The target was a bacterial molybdenum cofactor carrier: MLTLVSGGQTGVDRAALDVAMERGMAVGGWCPAGRWAEDGAIAPGYPLRETPSPDPAQRTEWNVRDSHGTLLLVAGAASAGTELTGEAARRLGRPLHSRRLEAVPDVDHFRRWLHAHKITVLNVAGPRESESPGIYDAARAYLRAVLP

The starting design was a 70-residue minibinder: SEEELEDLLVDFMEKTGMEYAEVLKAFKEGKITDEKIAEVLGLSPEQVKEFREYVEERGRNREKWQKARQ

The site ran from a target helix bearing Arg90 and Arg91, through a loop at Gly93 to Pro95 and a strand reaching Arg99, to a helix bearing Arg112, Trp113 and His117. The binder faced this arginine-rich surface mainly with its acidic first helix and its fourth helix. All structures and binding effects here were computed, and none was measured. Each candidate was made from the best design so far, the parent sequence, and replaced it only by improving on it.

When L5N and K64L were introduced, predicted binding improved. Neither position touched the target steadily before or after, and binder Met13 lost its contact with target His117, so the contacts did not explain the gain. Both edits were kept.

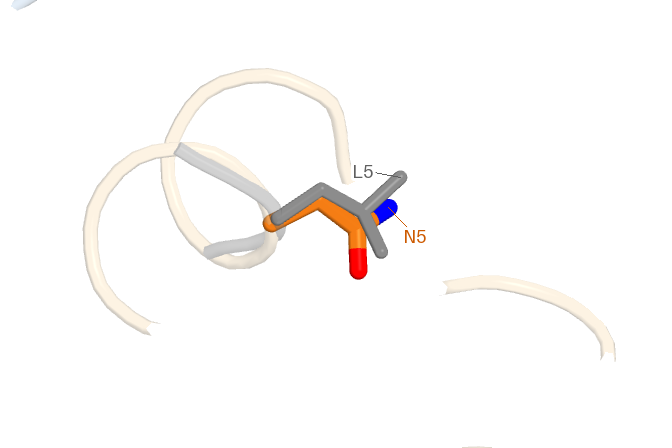
L5N is shown with the old side chain gray and the new one orange; target residues, blue in other close-ups, are too distant to appear. Only one of the repeated predictions is pictured each time, with dashes for its possible hydrogen bonds; the text follows the consensus of the predictions, so the two can differ.

The next candidate carried D11E and N61G, and the outcome was a steep predicted decline. Binder Asp11 had formed a salt bridge with target Arg112, while Asn61 had hydrogen-bonded to the backbone of target Arg90 and rested against Arg90 and Arg91. Afterward the binder could not be placed reliably, and neither edit could be blamed alone.

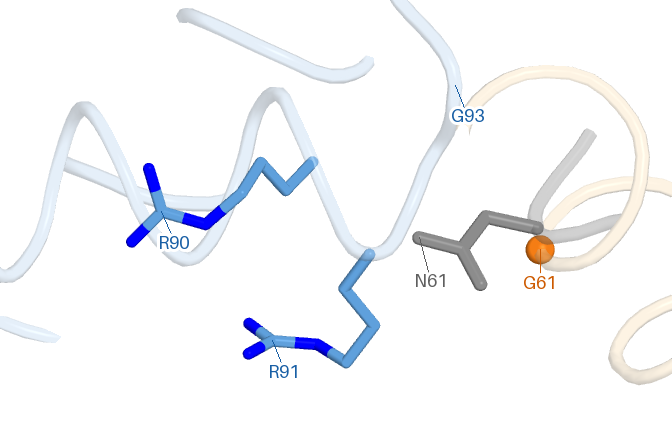
N61G is laid onto the earlier pose beside target Arg90, Arg91 and Gly93.

After D11G and E14L, the binder was expected to bind far more loosely. Both acids had paired with target Arg112, and no dependable complex emerged without them. Glycine and leucine offered that arginine no countercharge, a plausible cause, although glycine might also have loosened the helix.

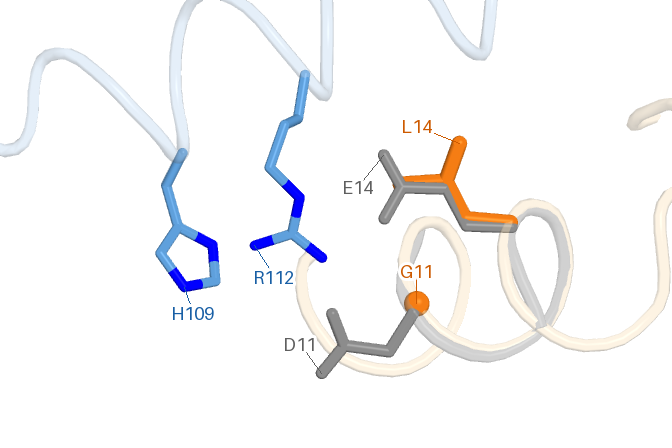
E14L and D11G are laid onto the earlier pose near target His109 and Arg112.

With E19Q in place, the binder was modelled to bind much worse. Glu19, in a binder loop, had made a salt bridge with target Lys118, and its neutral counterpart left the binder's placement uncertain. That one contact was too little evidence to explain so large a drop.

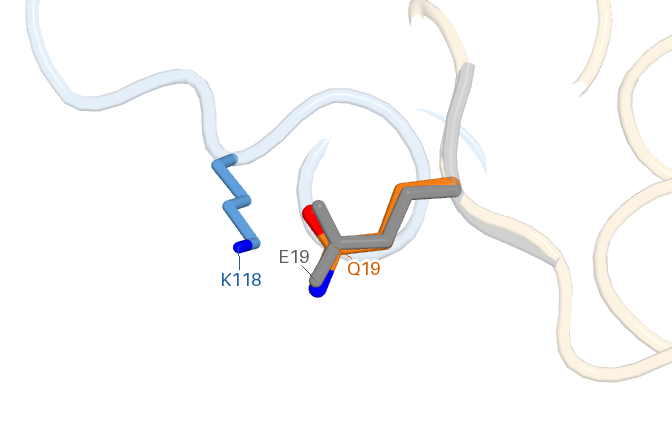
E19Q is shown with target Lys118.

When E19S and N61L were introduced, computed binding weakened sharply. The old side chains had engaged target Lys118 and the Arg90 region, respectively, and the candidate had no convincing fit. Leucine may have sat poorly against the end of the target helix, but the pair did not isolate that effect.

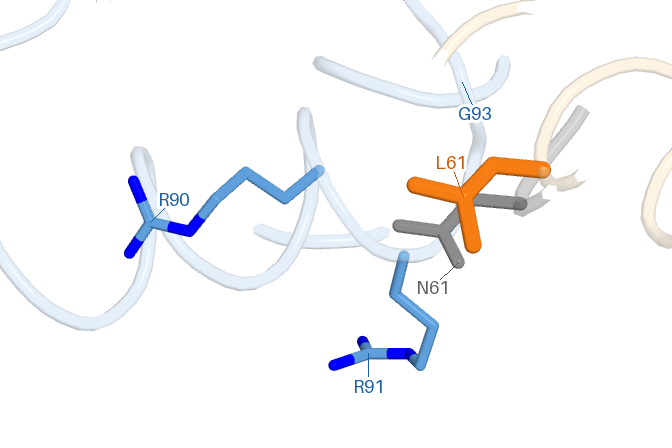
N61L is shown with target Arg90, Arg91 and Gly93.

Then came R58M, in the fourth helix, and the outcome was a predicted improvement. Arginine had touched target Arg90 and hydrogen-bonded to the backbone of Arg94; methionine instead lay against Gly93 and Arg94. Binder Met13 also regained target His117. A flexible, neutral side chain probably suited these positive surroundings better than another positive charge. The edit joined the parent sequence.

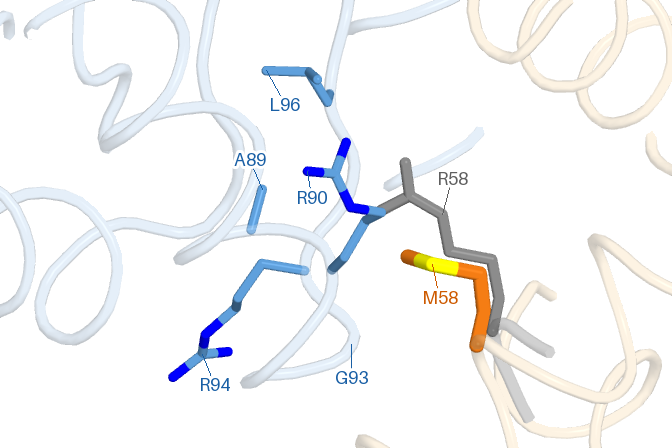
R58M is shown with target Ala89, Arg90, Gly93, Arg94 and Leu96.

After D7G, the binder was predicted to hold far more loosely. Asp7, in the first helix, had paired with target Arg99, and glycine left no trustworthy arrangement. The lost charge, glycine's poor support for a helix, or both could have been responsible.

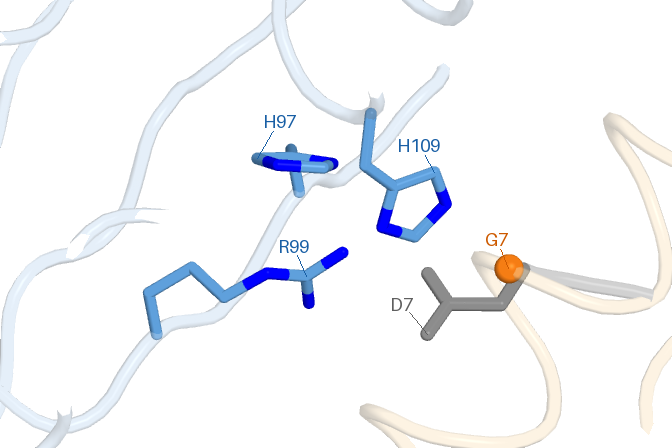
D7G is shown with target His97, Arg99 and His109.

With E3R and M58W in place, modelled binding was much worse. Binder Glu3 had hydrogen-bonded to target Ser98, and Met58 had fitted against the target loop. The candidate could not be positioned with confidence. Added positive charge might have been repelled, or tryptophan might have been too bulky.

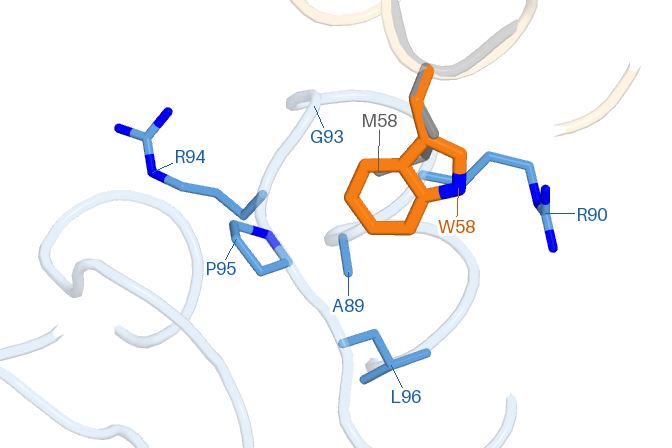
M58W is shown with target Ala89, Arg90 and Gly93 through Leu96.

When E2D and N61G were introduced, predicted binding improved. The shorter Asp2 kept the salt bridge to target Arg90 without packing against it. Gly61 gave up asparagine's hydrogen bond and only grazed target Arg90 through Gly93. Meanwhile, binder Met58 reached target Arg90, and binder Glu6 reached target Leu96, so trimming side chains may have let the surfaces settle together. Both edits were kept; the contacts did not reveal why N61G had fared so differently alongside D11E.

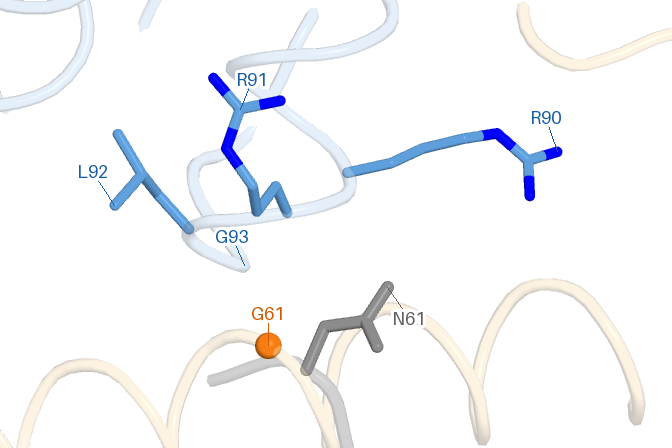
N61G is shown with target Arg90, Arg91, Leu92 and Gly93.

The next edit was E19S alone, and the computed outcome was an improvement. Serine lost the salt bridge to target Lys118 and made no lasting contact in its place, leaving the gain unexplained. The bridge was evidently dispensable in this parent sequence, despite the earlier result with glutamine. Ser19 was carried forward.

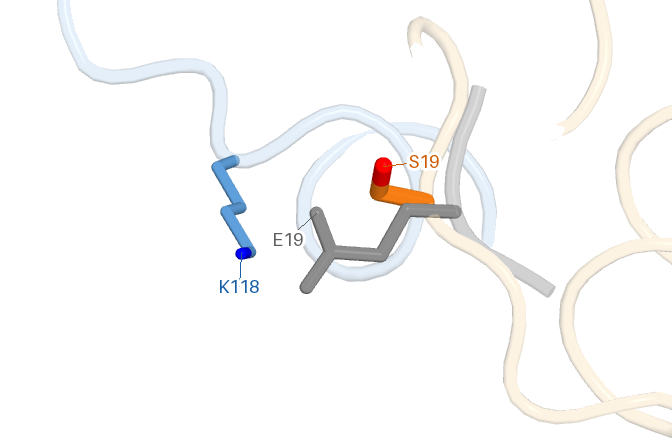
E19S is shown with target Lys118.

After E57V, the binder was expected to bind more tightly. Glu57, in the fourth helix, had both leaned on target Arg90 and paired with its charge. Valine kept just the packing, while binder Asp7 gained contact with target His109. With binder Asp2 already supplying a countercharge, a nonpolar neighbour may have served Arg90 well. Val57 stayed.

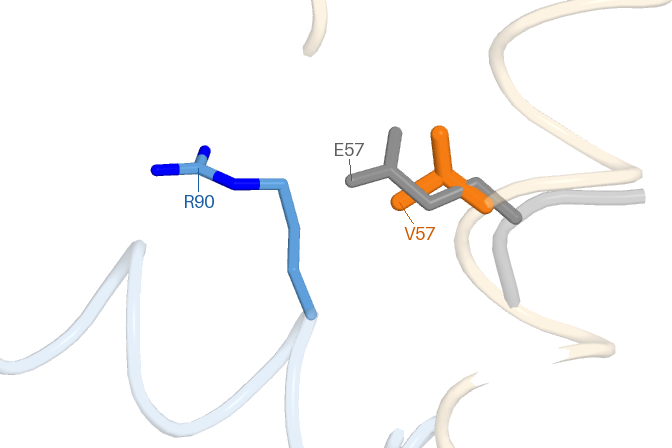
E57V is shown with target Arg90.

With Y20S and G61F in place, predicted binding was far worse. Tyr20, in the binder's second helix, had hydrogen-bonded to the backbone of target Gly93 and nestled against Pro95 and His117, while Gly61 had only skimmed the target. No reliable complex remained. Serine probably lacked tyrosine's reach, and phenylalanine may have crowded the interface.

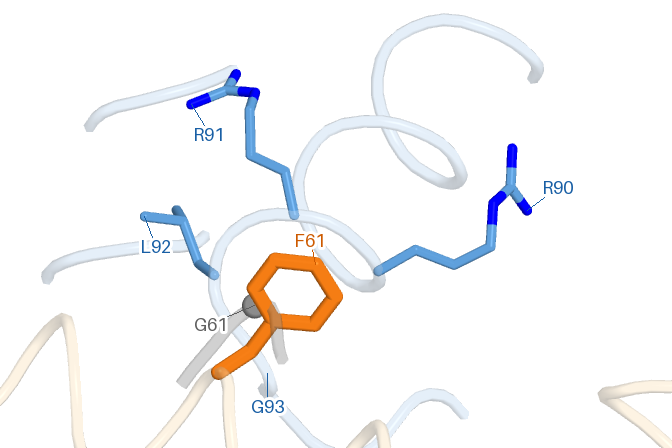
G61F is shown with target Arg90, Arg91, Leu92 and Gly93.

When D7T and Y20N were introduced, modelled binding weakened greatly. Binder Asp7 had engaged target Arg99 and His109, and Tyr20 had spanned the target loop and His117. The candidate, lacking both the charge and the ring, had no clear placement. Either loss could have mattered.

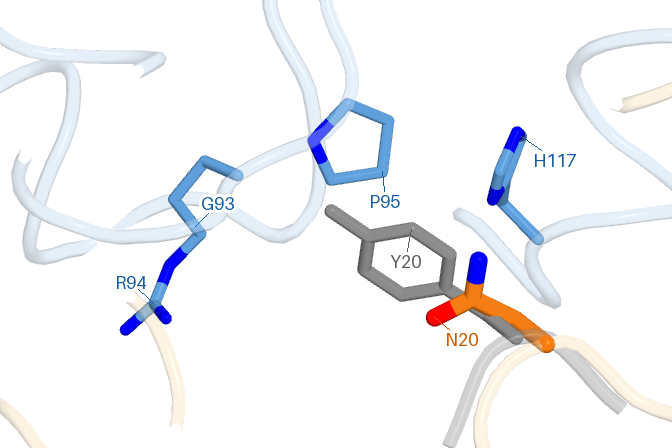
Y20N is shown with target Gly93, Arg94, Pro95 and His117.

Another candidate combined E6R and M58Q, and the outcome was a large predicted decline. Binder Glu6 had hydrogen-bonded to target Trp113 and His117, and Met58 had covered target Arg90, Gly93 and Arg94. Now the binder sat elsewhere: Arg6 paired with target Asp18 and touched Met21, while Gln58 hydrogen-bonded to the backbone of target Gly24 and Met25. These contacts apparently made a poor substitute for the original interface.

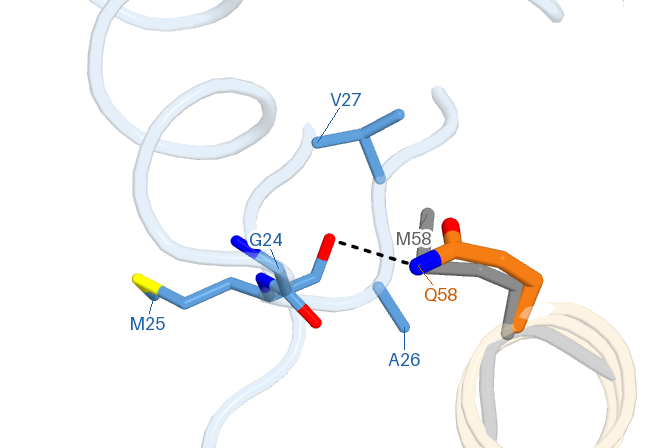
M58Q is shown with target Gly24 through Val27, the old binder laid onto the new pose.

After L64K, the binder was expected to bind about as before. Neither residue made a steady target contact, though binder Asp7 lost its touch on target His109. Because this reversed an earlier edit, it suggested that Leu64 contributed little by this stage. The parent sequence kept its leucine.

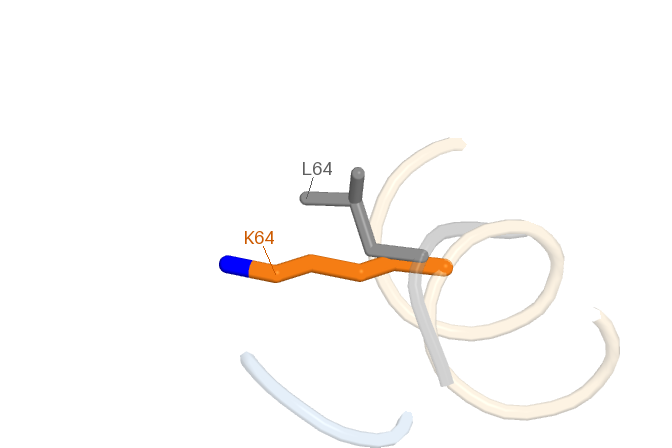
L64K is shown with no target residue close enough to draw.

With D11E and R62Y in place, computed binding was about the same. Glu11 lost aspartate's salt bridge to target Arg112, and Tyr62, like the arginine before it, merely brushed target Leu92 and Gly93. The effects might have been small or might have cancelled, and the candidate was set aside.

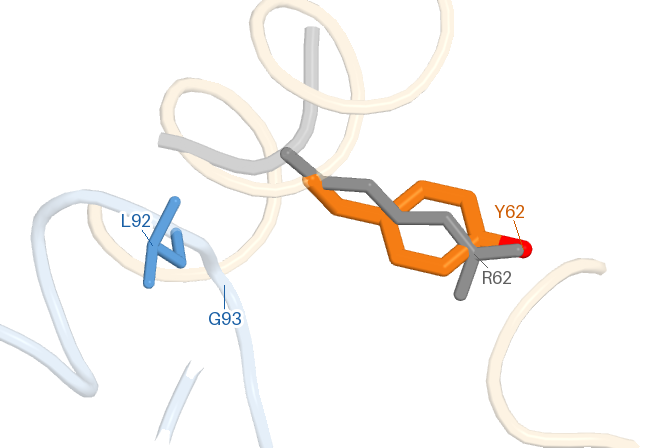
R62Y is shown with target Leu92 and Gly93.

When R62Y and Q66L were introduced, predicted binding improved. Tyr62 lightly touched target Arg94 as well as Leu92 and Gly93, while position 66 still had no steady contact. Nearby, binder Trp65 gained a hydrogen bond to the backbone of target Arg65 and packing against Arg94. The benefit may therefore have come through that neighbour, though neither edit could be credited alone. Both were kept.

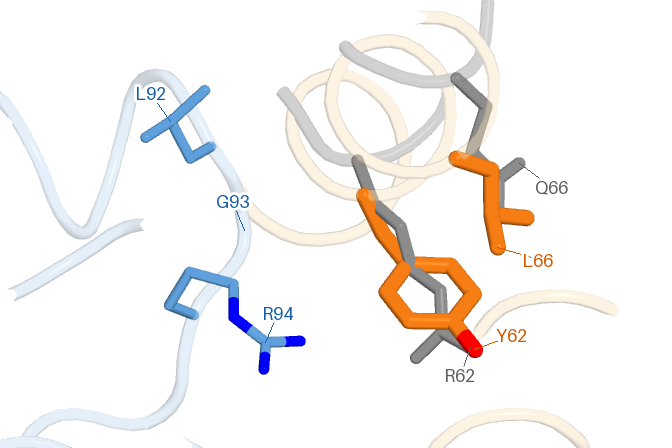
R62Y and Q66L are shown with target Leu92, Gly93 and Arg94.

That candidate was the best overall, with a confidently modelled interface and far better predicted binding than the start. It carried E2D, L5N, E19S, E57V, R58M, N61G, R62Y, K64L and Q66L: SDEENEDLLVDFMEKTGMSYAEVLKAFKEGKITDEKIAEVLGLSPEQVKEFREYVEVMGRGYELWLKARQ

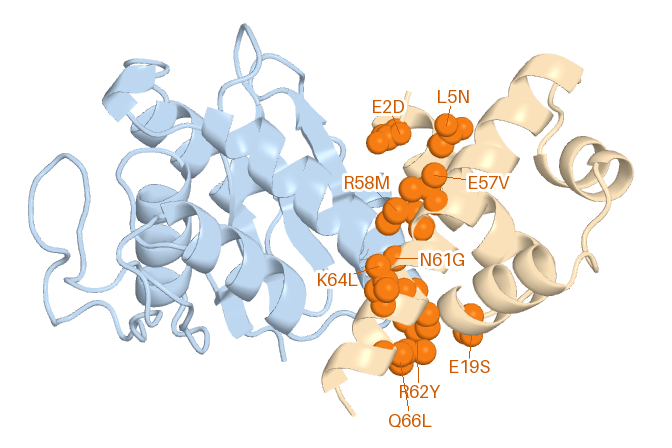
The final complex is shown with the target pale blue, the binder pale orange and the changed side chains as orange spheres.

So what did this target want? The predictions favored an acidic first helix, with binder Asp2 facing target Arg90, Asp7 facing Arg99, Asp11 and Glu14 facing Arg112, and Glu6 hydrogen-bonding to Trp113 and His117. Binder Val10 and Met13 added nonpolar packing around target Ala116, and Tyr20 supplied a ring and a hydrogen bond at the target loop. On the fourth helix, the predictions favored uncharged residues: Val57 and Met58 against target Arg90, a tiny Gly61, and the aromatic Trp65 against target Arg65, Leu92 and Arg94.

They argued against removing binder Asp7, stripping both acids from opposite target Arg112, or putting glutamine at binder position 19. They also disfavored candidates with a smaller residue at 20, arginine at 3 or 6, tryptophan or glutamine at 58, or a bulky residue at 61, although those edits came only in pairs. And salt bridges were not all worth keeping: predicted binding improved when those at binder positions 19 and 57 gave way to serine and valine.